Mutating a minibinder against a fungal NOT3-like protein

The target is the general negative regulator of transcription subunit 3 like protein from leotiomyceta.

Target sequence: MAARKLQQEVEKCFKKVAEGVAEFEAIYEKIEQSNNLSQKEKLEDNLKREIKKLQRMRDQIKTWAASNDIKDKGPLLEHRKLIETVRHTHNDTFIPTPAQQDGPPFGVCVLLPCPLTNTKKK

Starting binder, 66 residues: PSIVEMIVDMLEREVNEVLSSGGSSEVRRMYLRLVLRMLLRRLRRRGPPGYERAIRRIRRLLRRLQ

A model of the two together, with the target as the first chain:
């Protein structure tokens, strides 16, 4: 049986997710601070590459979540949600929607208590 | 007493819970940072009237999550 090895692969993936999200945040900050259009384009290319890496890990996480080999799906769903939030942050910043500021307040589905915080009962 | 302040209240509770858990759940910290940054950006784009307090609160929360 390879249960310990599977757990190690999952934990390695989670570490890579955290690293990718941290890199996304760093690049995102540089774009917001830049006044140079050419620099912003290069940084956005880097940002897209980081998002693609994260998407590949999200795909692996989806496979594990559908598998019977992992019983505790909670951490898988948490990391998937994190990656999806990176996509939402990118889309919100770089997809022009000038008339969309009056829509649902600040992406209610993103700001609602996510499964990450509902492990405790009131 | 705006919708924005209510959202910040909810996020502050989640930040407090994450920090009181002794720094476990790195994922929850990263998630909260992304959400807070997105909210901060939207408030700054809409302009200052009525959002200055929320902006200060969000910046404080982000500092706590570093």
């Amino acid at each position: 049986m390879a249960a310990r090895k599977l757990q190690q692969e999952v934990e390695k993936c989670f570490k890579k997710v955290a690293e990718g999200v941290a890199e996304f945040e760093a690049i995102y900050e540089k774009i917001e601070q830049s006044n140079n259009l050419s620099q912003k384009e290069k940084l956005e290319d880097n940002l897209k590459r980081e998002i693609k890496k994260l998407q590949r890990m999200r795909d692996q996480i989806k496979t594990w979540a559908a598998s019977n080999d992992i019983k505790d799906k909670g951490p898988l769903l948490e990391h998937r949600k994190l990656i999806e939030t990176v996509r939402h942050t990118h889309n919100d910043t770089f997809i022009p929607t000038p008339a969309q500021q009056d829509g649902p307040p600040f992406g209610v589905c993103v700001l609602l208590p996510c499964p990450l915080t509902n492990t405790k009962k009131k | 007493p705006s919708i924005v302040e209510m959202i910040v209240d909810m996020l502050e509770r989640e930040v407090n819970e994450v920090l009181s858990s002794g720094g476990s759940s790195e994922v929850r910290r990263m998630y909260l940072r992304l959400v807070l940054r997105m909210l901060l950006r939207r408030l700054r784009r809409r302009g200052p009237p009525g959002y200055e307090r929320a902006i200060r609160r969000i910046r404080r929360l982000l500092r706590r999550l570093q």

Every structure and binding effect here is a computer prediction, with nothing measured.

Binder Y31 rests against target K81, T85 and L116 and hydrogen-bonds to the backbone of V110. Would Y to S at position 31 improve, impair or maintain binding? It likely impairs it. Serine only grazes target L82 and T85, probably offering too little hydrophobic surface. The starting binder remains the working design.

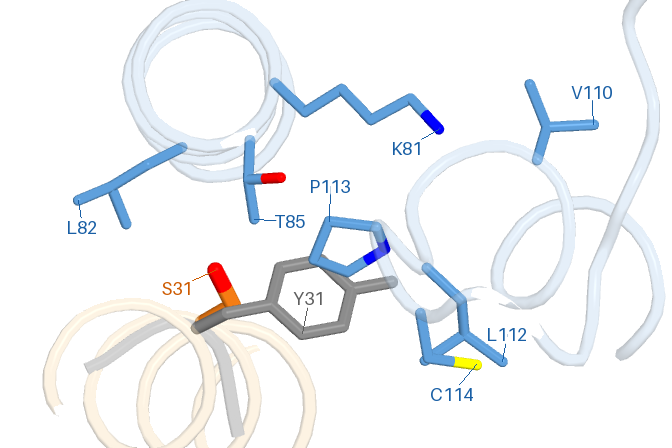
Y to S at position 31 near target K81, L82 and T85, with the old side chain gray, the new one orange and target residues blue. Each close-up shows one of several predicted models, with close polar atoms joined by dashes; the discussion ignores those that don't recur across predictions.

Binder E14 touches target T117, L43 has no steady partner, and R46 brushes target Q101 and D102. Do E to I at position 14, L to K at 43 and R to H at 46 improve binding, or are they a liability? They are a large predicted liability. No reliable complex emerges, and these sparse contacts do not explain why.

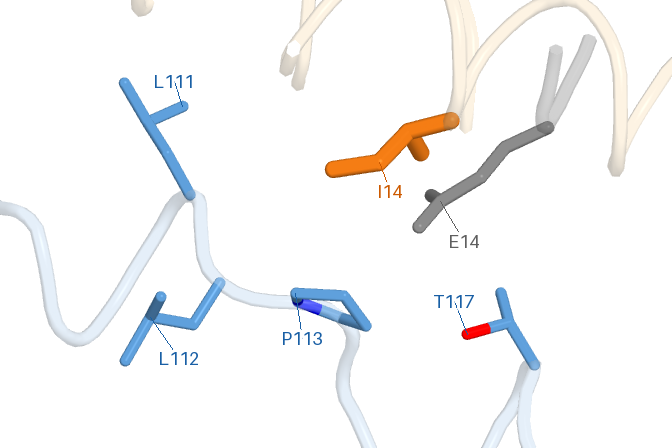
E to I at position 14, overlaid on the earlier pose near target L111, P113 and T117.

Binder L34, in the second helix, nestles against target F24, T85 and V86. What is the consequence of L to T at position 34? Predicted binding is greatly reduced, and the binder's placement becomes uncertain. Shorter and more polar, threonine probably cannot fill this largely hydrophobic patch.

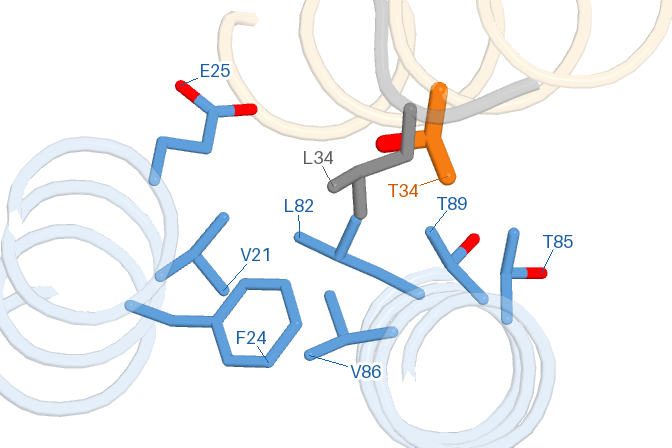
L to T at position 34 beside target F24, T85 and V86.

Binder Y31 and L34 share target T85 as a partner. Does Y to M at position 31, with L to T at 34, leave binding unchanged? No, predicted binding drops sharply, with no dependable pose. Threonine does similar damage alone, so this says little about methionine.

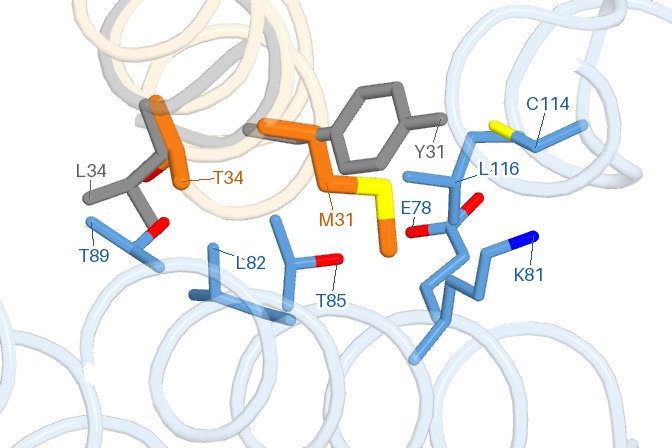
Y to M at position 31 and L to T at 34, overlaid on the earlier pose near target K81, L82 and T85.

Binder R37 forms a salt bridge with target E29, Y31 lies against target K81 and T85, and R46 skims target Q101. Weaker or stronger: the binder with Y to I at position 31, R to Y at 37 and R to A at 46? Much weaker, by prediction, and without a settled pose. Losing the bridge may matter, but the three effects cannot be separated.

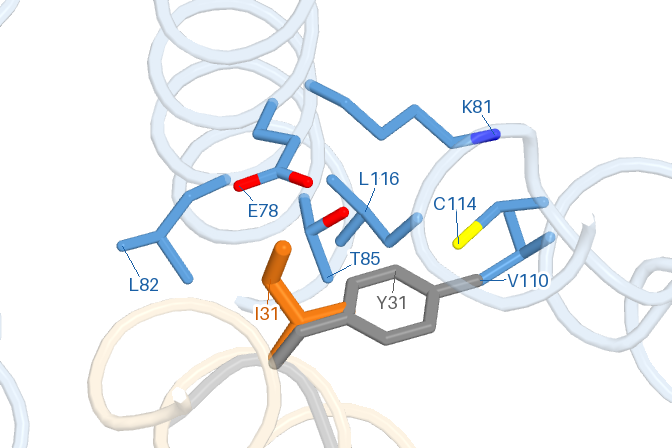
Y to I at position 31, overlaid on the earlier pose near target K81, L82 and T85.

Binder V27 fits against target E78, H79 and L82, L34 covers target F24 and V86, and L43 has no steady contact. Are V to Y at position 27, L to Q at 34 and L to I at 43 harmful or helpful? Very harmful, the prediction suggests, with no trustworthy complex. Tyrosine may crowd the valine site, while glutamine brings a polar group to a hydrophobic patch.

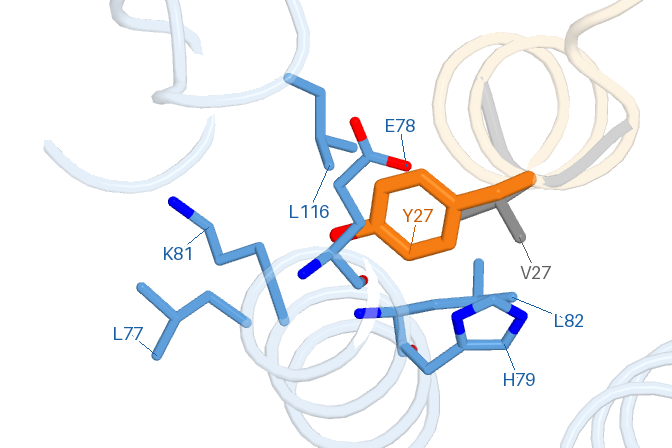
V to Y at position 27, overlaid on the earlier pose near target E78, H79 and L82.

Binder R33 pairs with target E25, R45 brushes target D92, and Y31 leans on target K81 and T85. Would Y to E at position 31, R to N at 33 and R to N at 45 improve, impair or maintain binding? They likely impair it severely, leaving the pose unresolved. Removing two positive charges and adding a negative one plausibly suits this acidic surface poorly.

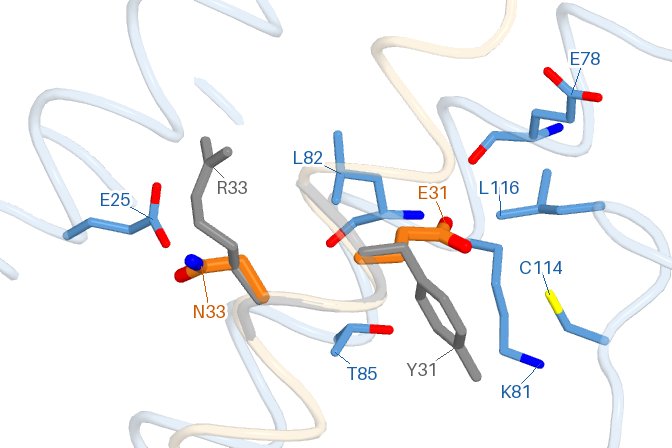
Y to E at position 31 and R to N at 33, overlaid on the earlier pose near target E25, K81 and T85.

Binder V27 touches target H79 and L82, and R33 bridges to target E25. Do V to L at position 27 and R to K at 33 improve binding, or are they a liability? They are a predicted liability, and the placement is unreliable. Hydrophobicity and charge are preserved, so shape or reach may matter at one or both sites.

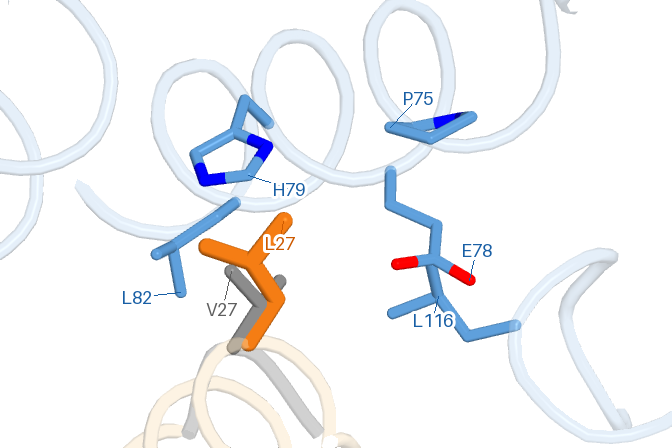
V to L at position 27, overlaid on the earlier pose near target E78, H79 and L82.

Binder V27 sits by target E78 and L82. What follows from V to D at position 27 alone? Predicted binding is greatly reduced, and no convincing pose remains. Aspartate probably loses hydrophobic contact with target L82 and repels E78.

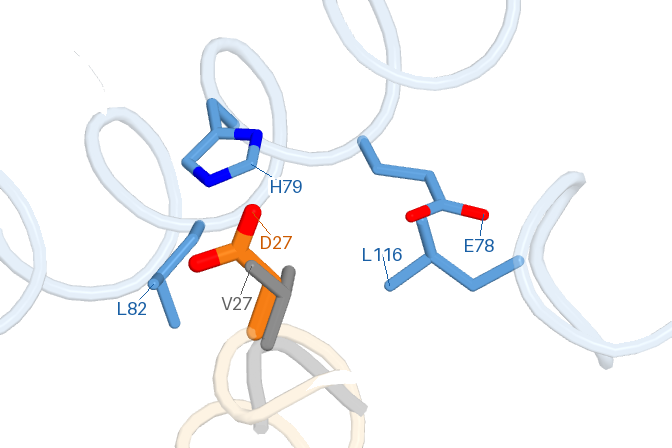
V to D at position 27, overlaid on the earlier pose near target E78, H79 and L82.

Binder M30 stretches across target A18, V21, A22 and L82. Does M to V at position 30 leave binding unchanged? No, predicted binding falls steeply and the arrangement becomes doubtful. Valine is hydrophobic too, but is probably too short to span this patch, and it favors helices less.

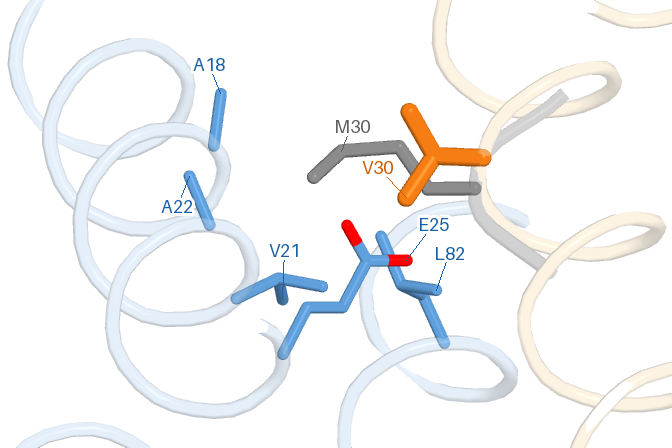
M to V at position 30 beside target A18, V21, A22 and L82.

Binder V4, in the first helix, has no steady partner, while Y31 contacts target K81, T85, L116 and the V110 backbone. Weaker or stronger: the binder with V to A at position 4 and Y to I at 31? Stronger, by prediction, and this becomes the working design. A4 stays clear of the target, and I31 meets target K81, L82 and L111. Binder R42 gains a hydrogen bond to the target Q100 backbone, while M30 loses target A22. A compact hydrophobic residue seems to suit position 31, although neither mutation is isolated. The earlier loss with I31 therefore probably comes from its companions.

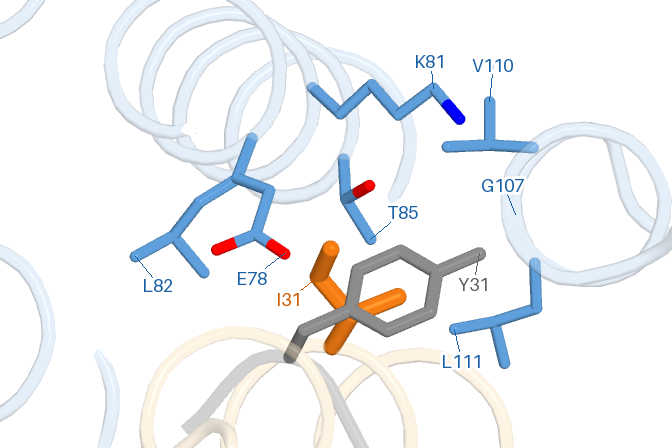
Y to I at position 31 beside target K81, L82 and L111.

Binder R37 now bridges target E25 and E29 and lies along Y28, while R45 grazes target D92 and T93. Are R to I at position 37 and R to Q at 45 harmful or helpful? Very harmful, it appears, with no credible predicted pose. Both designs that replace R37 fare badly, which suggests its charge matters, though each carries other mutations.

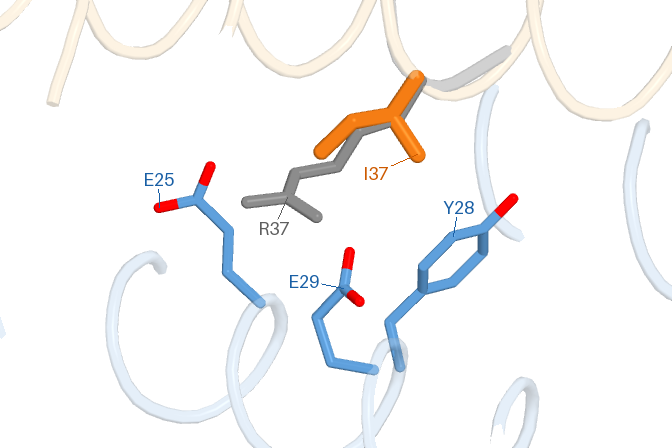
R to I at position 37, overlaid on the earlier pose near target E25, Y28 and E29.

Binder L40 makes no lasting target contact. Would L to R at position 40 improve, impair or maintain binding? It likely improves it, and joins the working design. R40 forms a salt bridge with target E29, R44 gains one with target E32, and binder R33 and R41 settle against target E25 and E32, respectively. The added charge probably complements this row of glutamates.

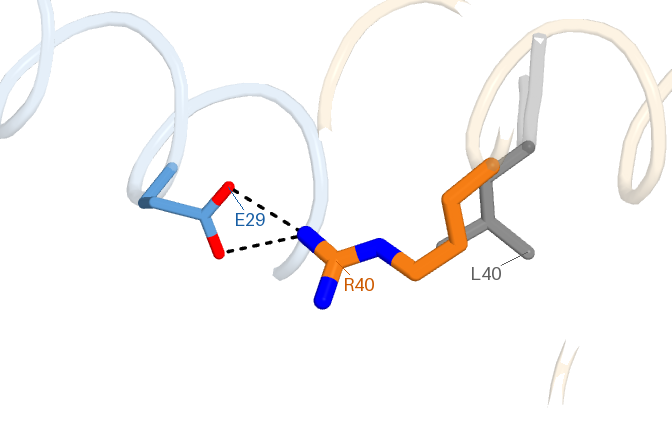
L to R at position 40 beside target E29.

Binder I7 touches target V108, and R41 bridges to target E32 and meets T93. Binder R46 contacts target A99 and Q101 and hydrogen-bonds to the P98 backbone. Do I to A at position 7, R to H at 41 and R to A at 46 improve binding, or are they a liability? They improve predicted binding, and all three enter the working design. A7 just brushes target F106, A46 has no steady partner, and H41 hydrogen-bonds to target E32 while still touching T93. Histidine may be an adequate partner there, but the contacts do not explain the gain or assign it to one mutation.

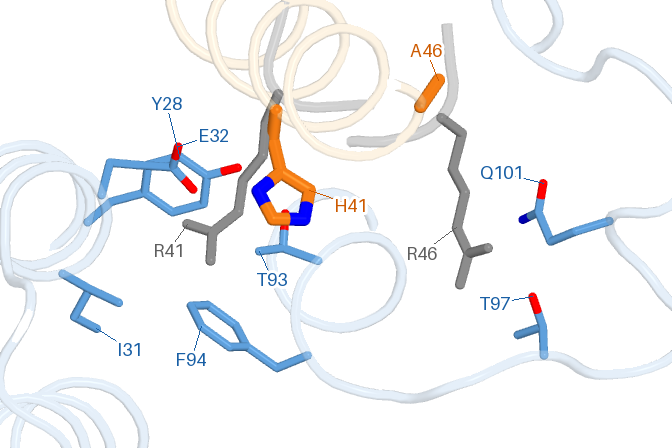
R to H at position 41 and R to A at 46 near target E32, T93 and Q101.

Binder V27 rests on target E78, H79 and L82, while R40 and R44 pair with target E29 and E32. What is the consequence of V to N at position 27, R to E at 40 and R to F at 44? Predicted binding is greatly reduced, with no secure placement. A polar residue at 27 and an acid facing target E29 are both plausible causes.

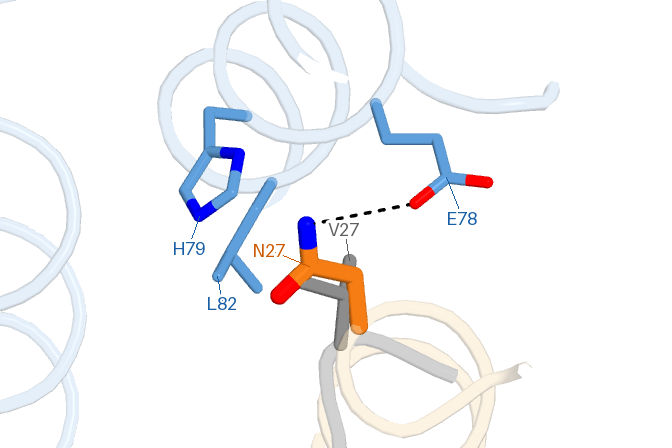
V to N at position 27, overlaid on the earlier pose near target E78, H79 and L82.

Binder I3 touches target F106, and V18 has no steady partner. Do I to A at position 3 and V to A at 18 leave binding unchanged? Yes, predicted binding is about the same, and neither is kept. A3 contacts target P104 and F106, while A18 stays clear, so bulk seems dispensable at both positions.

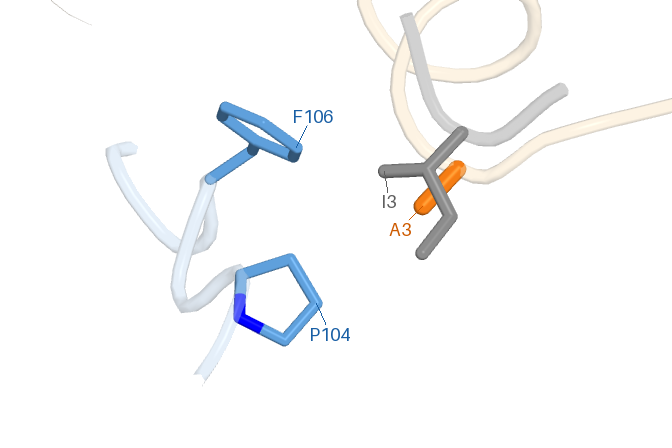
I to A at position 3 beside target P104 and F106.

Binder R44 forms a salt bridge with target E32. Weaker or stronger: the binder with R to Y at position 44? Neither, by prediction, so the working design keeps arginine. Tyrosine only skims target E32, suggesting that this bridge adds little, perhaps because binder H41 also engages that glutamate.

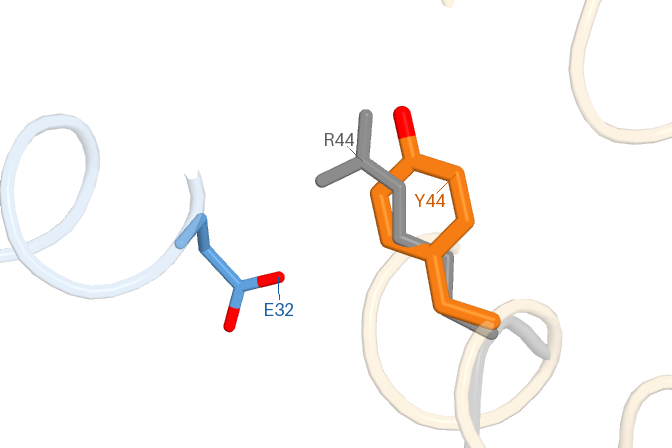
R to Y at position 44 beside target E32.

The best design overall carries A4, A7, I31, R40, H41 and A46. It is predicted to bind far better than the start, with a confidently modelled interface.

Final binder: PSIAEMAVDMLEREVNEVLSSGGSSEVRRMILRLVLRMLRHRLRRAGPPGYERAIRRIRRLLRRLQ

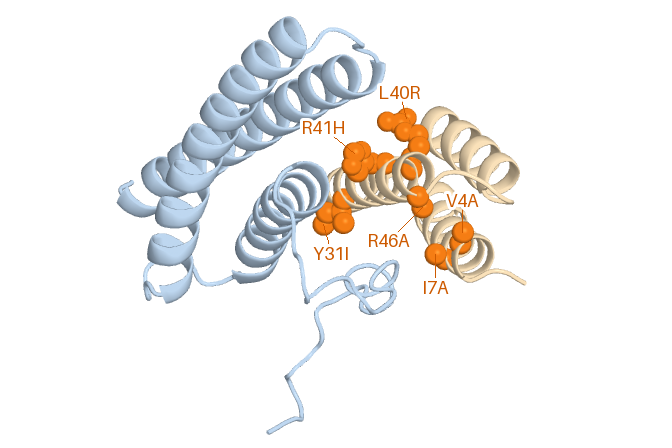
The final complex, with the target pale blue, the binder pale orange and side chains that differ from the start as orange spheres.

The predictions favor a binder whose second helix offers a closely fitted hydrophobic strip: V27 against target H79 and L82, a long M30 over target A18 and V21, I31 by target K81 and L82, and L34 against target F24 and V86. Binder M38 extends it to target T89, and L39 meets target F106, though neither is varied here.

Alongside that strip, they favor positive charge: binder R33, R37 and R40 facing target E25 and E29, and the untested R42 facing target D92. Histidine serves at binder position 41, and positions 3, 18 and 44 appear tolerant. They disfavor shortening M30, small polar residues at 31 or 34, and aspartate at 27. On the weaker evidence of combined mutations, they also argue against enlarging V27, replacing R37, or placing acids opposite the target's glutamates.